Designing a minibinder against an ABM domain-containing protein

The binder covers a patch of helix, strand and loop on an ABM domain-containing protein from Pseudoalteromonas xiamenensis. This surface combines aromatic rings, methionines and valines with charged glutamates and lysines.

Target sequence: MKPYLEVITFKLKAGVSEQDFYAVHEAFRAFLDAQTGLLYRTLAKHPENETFIDIIYWQSKADIAKVEENFYADARCKALMDIVDSESVVMSQNEIIAQSCNS

Starting binder, 77 residues: MEREELREARERLERHFRGALEFAPESGNPDAYRILEERAEELLEILRENEETLSVEEVEAFRQFFFQLFWRVAASR

Structure prediction before any mutation:
């Protein structure tokens, strides 16, 4: 199976604090940790603007499809959607063609 | 082989439609269900009209498009 890189950028709705986001995110992280095929995840914040960058390494594209299917029914995912500015969300799923690791 | 893979991709897409429509009444957007249902029906019609010519990749692209639409529509409050 070919591994995939999922990249999601987003901003929070006006009035949502980072502290509120971190609380919602803890539950969402538990949802993600239960998903088959998640290999690595990095959530980052741009230092100068309000953009968050979620980078997820998946074992296969099929694993991303299954996570999306599970996303529709999970209360933790709904809670995340309630605080994210929907107009800001950009998603891509990318074939990994090379990777370097300094161990 | 291609026909079996296409059937599976179509079934995944239909499960995505159902999942989104079940979510939509609980969203903060009163139009979410109508918008998502209308688009799902349009995509199903395209699948039916092009049953012999659509690829697995095109059906999966419909799914990706639909998930992004879901975020745009159902996440609004």
């Amino acid at each position: 199976m070919k591994p995939y890189l999922e990249v999601i950028t987003f901003k929070l709705k006006a009035g949502v604090s980072e502290q509120d986001f971190y609380a919602v995110h803890e539950a969402f992280r538990a949802f993600l940790d239960a998903q088959t095929g998640l290999l690595y995840r990095t959530l980052a914040k741009h230092p100068e603007n309000e953009t968050f960058i979620d980078i997820i390494y998946w074992q296969s594209k099929a694993d991303i499809a299954k996570v999306e299917e599970n996303f529709y029914a999970d209360a933790r995912c709904k809670a995340l959607m309630d605080i994210v500015d929907s107009e800001s969300v950009v998603m891509s799923q990318n074939e990994i063609i090379a990777q370097s690791c300094n161990s | 082989m291609e026909r079996e893979e296409l059937r599976e991709a179509r079934e995944r897409l239909e499960r995505h439609f159902r999942g989104a429509l079940e979510f939509a009444p609980e969203s903060g957007n009163p139009d979410a269900y109508r918008i998502l249902e209308e688009r799902a029906e349009e995509l199903l019609e395209i699948l039916r009209e092009n049953e012999e010519t659509l690829s697995v990749e095109e059906v999966e692209a419909f799914r990706q498009f639909f998930f992004q639409l879901f975020w745009r529509v159902a996440a609004s409050r």

The binder's first helix brings Arg15, His16, Ala20 and Phe23 to the target, while its third contributes Arg63, Gln64, Phe67, Phe70, Trp71 and Ala75. All structures and outcomes here come from computation, and none is measured by experiment.

Does the binder substitution Ala75Asn leave predicted binding increased, decreased or unchanged?

Result: Decreased, sharply. Ala75 rests against the target's Met81, whereas the mutant cannot be placed reliably on the target. Asparagine may be too large or too polar for this spot, and alanine stays.

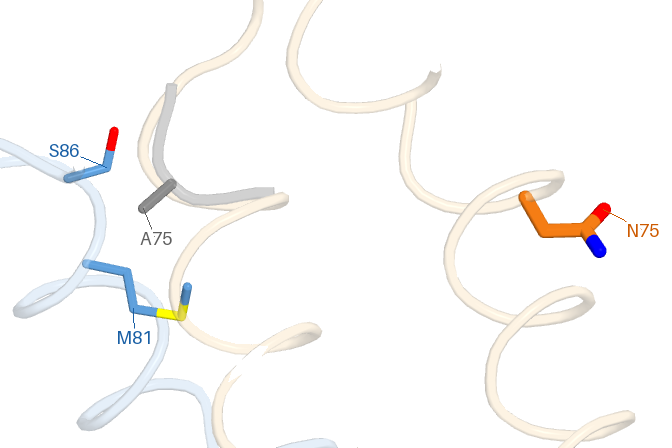
Ala75Asn is laid onto the earlier design's pose, with the old side chain gray, the new one orange, and target Met81 and Ser86 blue. These views use one predicted model apiece and draw its polar contacts as dashes; only those that persist from model to model count as bonds in the text.

In which direction does Gly19Phe push modelled binding?

Result: Downward, a long way. Gly19, in the binder's first helix, only grazes target Tyr72. With phenylalanine no dependable complex emerges, suggesting that the gap cannot hold a ring.

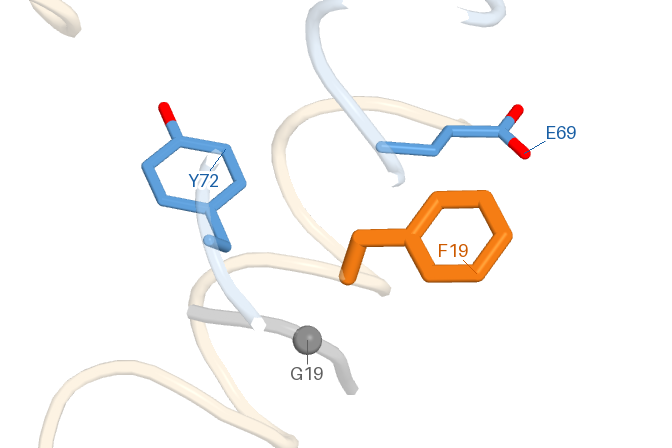
Gly19Phe is shown with target Glu69 and Tyr72.

Is binding expected to be better after Arg72Leu and Arg77Lys together, or not?

Result: Not. It is predicted to be much worse. Binder Arg72 brushes target Ser86 and Val89, and binder Arg77 lies near the similarly charged target Lys13. The mutant's placement is uncertain, and these slight contacts do not explain the loss or single out either substitution.

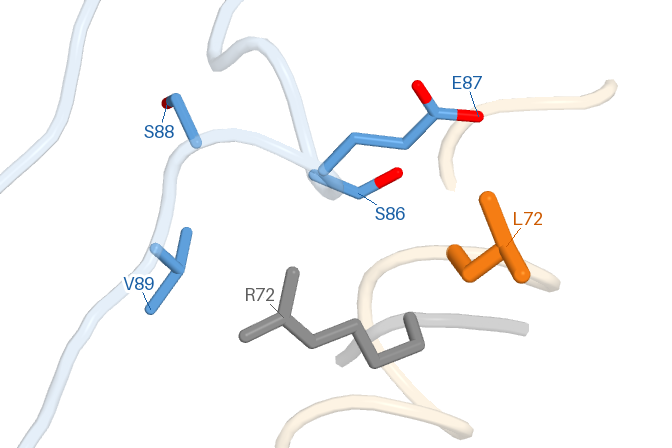
Arg72Leu is shown with target Ser86, Glu87, Ser88 and Val89.

Does His16Trp help or harm predicted binding?

Result: It harms it badly. Binder His16 hydrogen-bonds to the target's Ala65 backbone and to Tyr72, nestling among Glu68, Glu69 and Tyr72. The mutant has no convincing bound arrangement, probably because the larger ring cannot reproduce that polar fit.

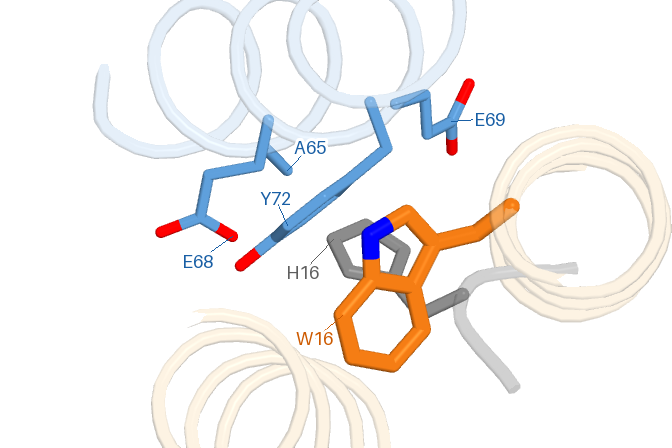
His16Trp is shown with target Ala65, Glu68, Glu69 and Tyr72.

Does Leu54Ile do anything to computed binding at all?

Result: Yes, it is predicted to strengthen it, and this mutant becomes the best design so far. Neither side chain at this binder loop position keeps contact with the target. Elsewhere, the hydrogen bond from binder His16 to target Tyr72 disappears, so the contacts do not explain the gain.

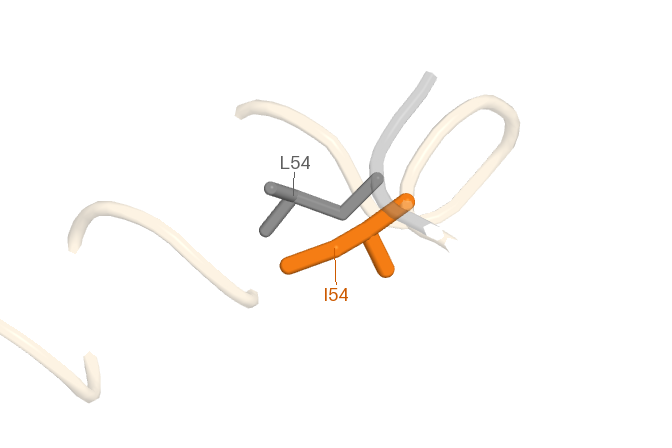
Leu54Ile is shown with no target residue near enough to draw.

With Ile54 in place, is modelled binding increased, decreased or unchanged by Arg77Glu?

Result: Essentially unchanged, so Arg77 stays. Either residue in this binder loop only skims target Lys13, which may be why reversing the charge gains nothing. A salt bridge that the best design so far makes between binder Glu26 and target Lys78 is also lost.

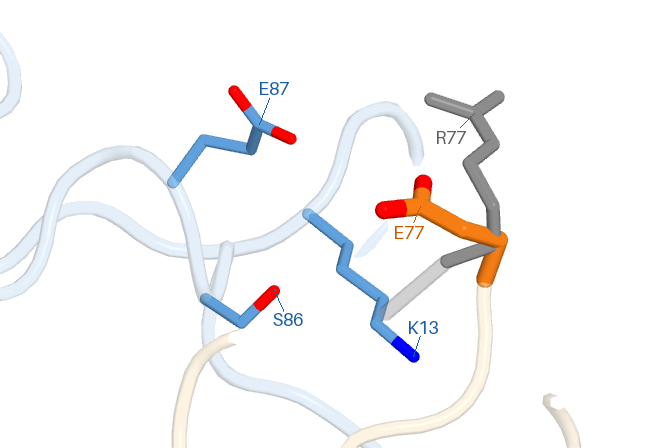
Arg77Glu is shown with target Lys13, Ser86 and Glu87.

Which way do Phe66Ala and Ala75Leu together push predicted binding?

Result: Steeply downward. Binder Phe66 has only a glancing contact with target Tyr72, while binder Ala75 meets target Met81. The mutant finds no reliable position. Leucine may crowd the interface, or losing the phenylalanine may loosen the binder's fold, but the two cannot be separated here.

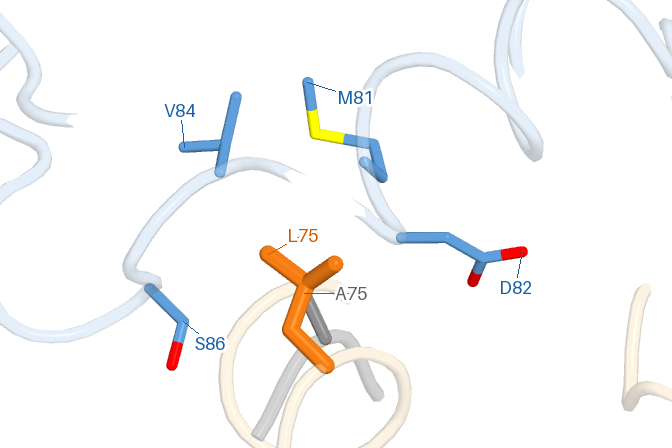
Ala75Leu is shown with target Met81, Asp82, Val84 and Ser86.

Is computed binding better after Ala75Gly, or not?

Result: Better, yes, and Gly75 is carried forward. Alanine's contact with target Met81 gives way to light touches on target Lys13, Met81 and Ser86. Glycine usually destabilizes a helix, but space here may be so tight that removing a methyl group pays off.

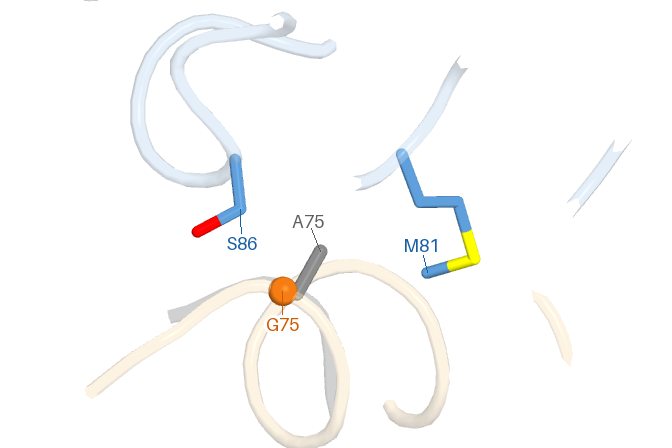
Ala75Gly is shown with target Met81 and Ser86.

Plainly put, does Gly75Thr help or harm modelled binding?

Result: It harms it greatly. Threonine presses against target Met81, Val84 and Ser86, where glycine made little or no contact. Binder Ala74 also gains contact with Met81, but binder Phe70 loses it. The added bulk probably shifts the helix, in keeping with the asparagine and leucine mutants. More contact need not mean a better fit.

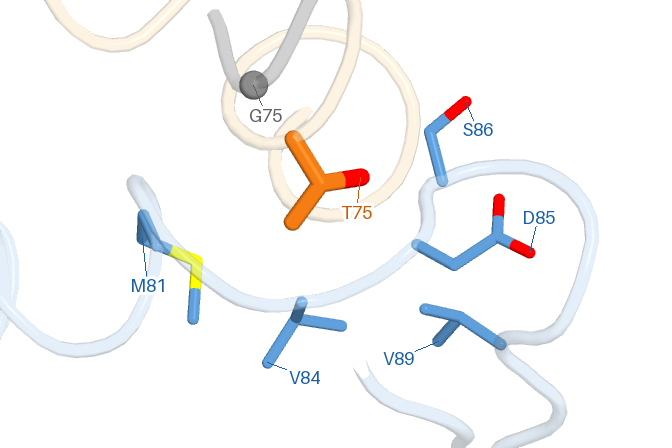
Gly75Thr is shown with target Met81, Val84, Asp85, Ser86 and Val89.

Do Phe66Tyr and Phe67Met together do anything to predicted binding?

Result: Yes, they are expected to weaken it. Binder position 66 still just reaches target Tyr72. Met67 keeps the phenylalanine's target partners, Glu68, Phe71, Tyr72 and Met91, and binder Glu60 gains contact with target Lys61. A flexible chain may fill this site less well than a ring, though either substitution could be responsible.

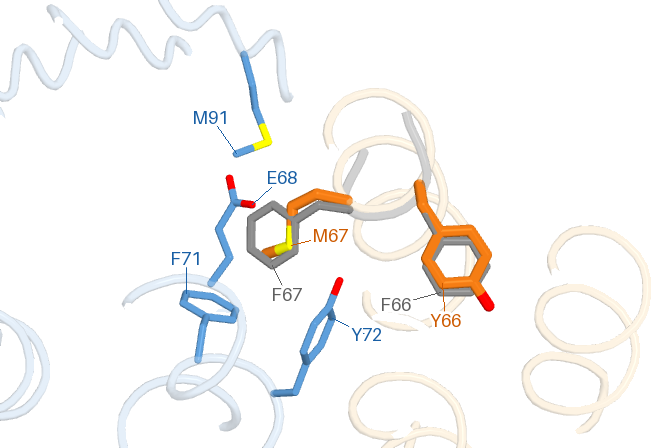
Phe67Met and Phe66Tyr are shown with target Glu68, Phe71, Tyr72 and Met91.

How would you classify computed binding after Trp71Ser: increased, decreased or unchanged?

Result: Decreased, by a wide margin. Binder Trp71 spreads across the target's Phe71, Met81, Val84, Val89 and Met91. The mutant gives no trustworthy complex, presumably because a small polar serine leaves this hydrophobic patch uncovered.

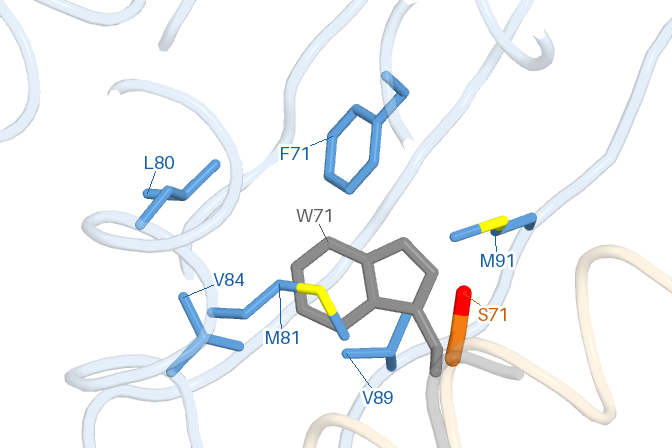
Trp71Ser is laid onto the earlier design's pose beside target Phe71, Met81, Val84, Val89 and Met91.

In which direction does Phe67Leu move predicted binding?

Result: Far downward. Binder Phe67 lies among target Glu68, Phe71, Tyr72 and Met91, and with leucine the binding arrangement becomes uncertain. Taken with the methionine mutant, this suggests that the site needs a ring's size and flat shape as well as hydrophobicity.

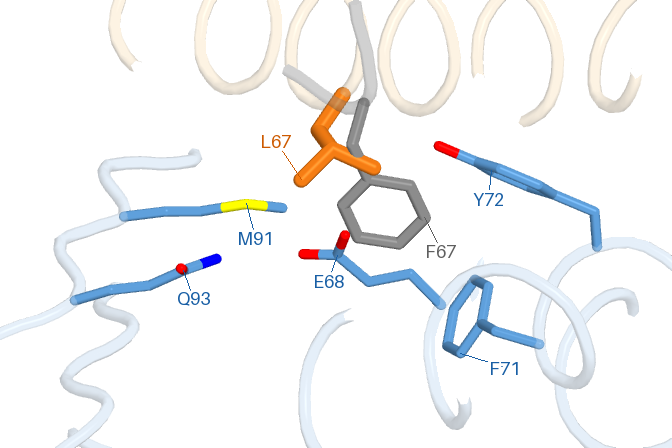
Phe67Leu is shown with target Glu68, Phe71, Tyr72, Met91 and Gln93.

Is modelled binding better after Met1Ser, or not?

Result: Better, yes, and Ser1 joins Ile54 and Gly75 in the best design so far. The binder's first residue has no lasting contact with the target in either form, so the interface offers no explanation.

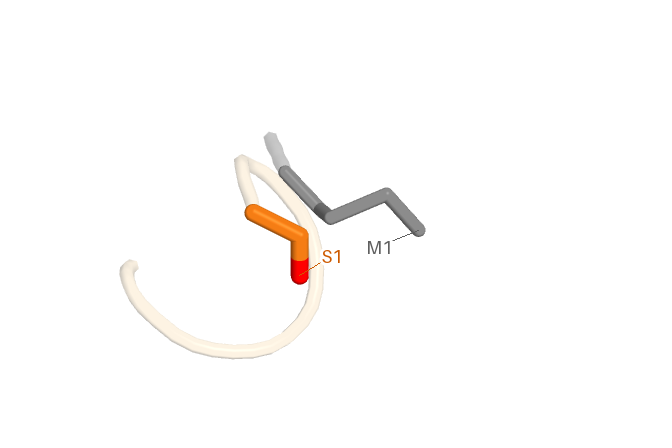
Met1Ser is shown with no target residue close enough to appear.

Do Glu26His and Ser76Tyr together help or harm predicted binding?

Result: Neither, really, and neither is kept. Binder Glu26 trades its salt bridge with target Lys78 for a faint histidine contact. Binder Ser76 grazes target Ser86, and tyrosine adds only a brush with Glu87. Both effects may be small, or they may cancel.

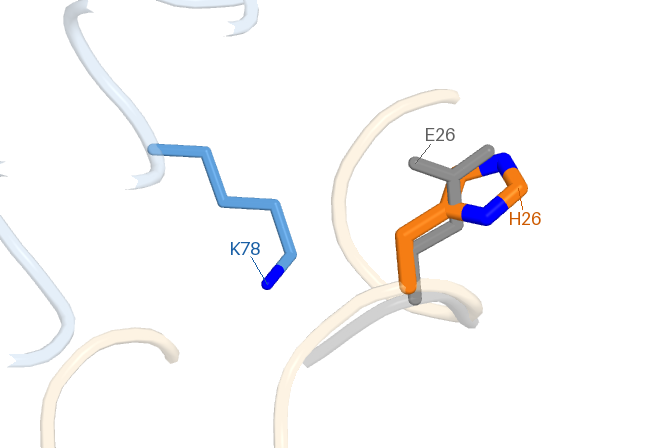
Glu26His is shown with target Lys78.

Does pairing Phe23Leu with Glu26Tyr do anything to computed binding?

Result: Yes, it is predicted to weaken it severely. Binder Phe23 leans on target Lys78 and Met81, whereas leucine meets Tyr72 instead. Binder Tyr26 scarcely reaches Lys78 and cannot form the salt bridge, and binder Phe70 loses contact with target Phe71. Since other mutants tolerate losing that bridge, the missing Phe23 ring is the likelier cause, though it is not tested alone.

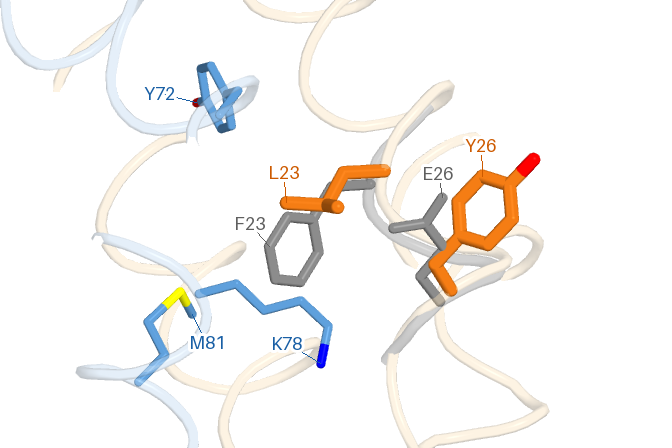
Phe23Leu and Glu26Tyr are shown with target Tyr72, Lys78 and Met81.

Do Pro25Ala and Glu26Arg together leave predicted binding increased, decreased or unchanged?

Result: Increased, and both are kept. Binder position 26 exchanges its salt bridge with target Lys78 for a hydrogen bond to the backbone of target Tyr72. Position 25 makes no consistent target contact either way, but alanine generally suits a helix better than proline. The gain could come from either substitution or both.

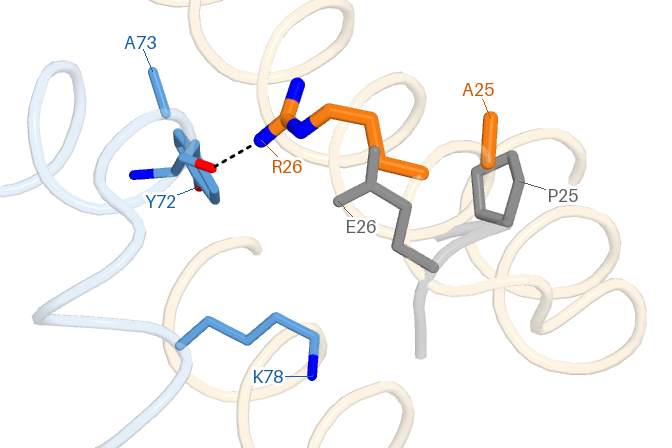
Glu26Arg and Pro25Ala are shown with target Tyr72, Ala73 and Lys78.

The best design overall carries Met1Ser, Pro25Ala, Glu26Arg, Leu54Ile and Ala75Gly. It is predicted to bind far better than the starting binder, and its interface is modelled with confidence.

Final sequence: SEREELREARERLERHFRGALEFAARSGNPDAYRILEERAEELLEILRENEETISVEEVEAFRQFFFQLFWRVAGSR

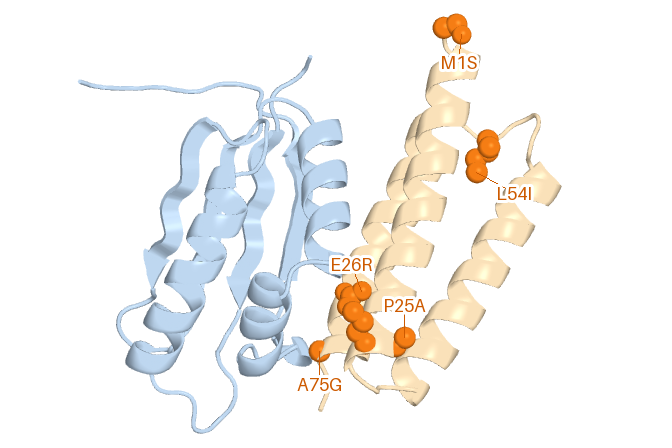
The final complex shows the target in pale blue and the binder in pale orange, with side chains that differ from the start as orange spheres.

The predictions favor a binder that covers the target's Phe71, Tyr72, Met81 and Met91 with aromatic rings, here Phe23, Phe67, Phe70 and Trp71. The evidence is most direct for Phe67 and Trp71. Around this core, binder His16 and Arg26 hydrogen-bond to the target's backbone, while binder Arg15 and Arg63, which are never varied, form salt bridges with target Glu69 and Glu68, respectively.

The predictions also favor glycine at binder positions 19 and 75, where room appears scarce. Away from the interface they favor Ser1 and Ile54, for reasons the contacts do not reveal, and Ala25 when paired with Arg26. They argue against adding bulk at binder positions 16, 19 or 75, and against replacing the core rings with smaller or nonaromatic side chains.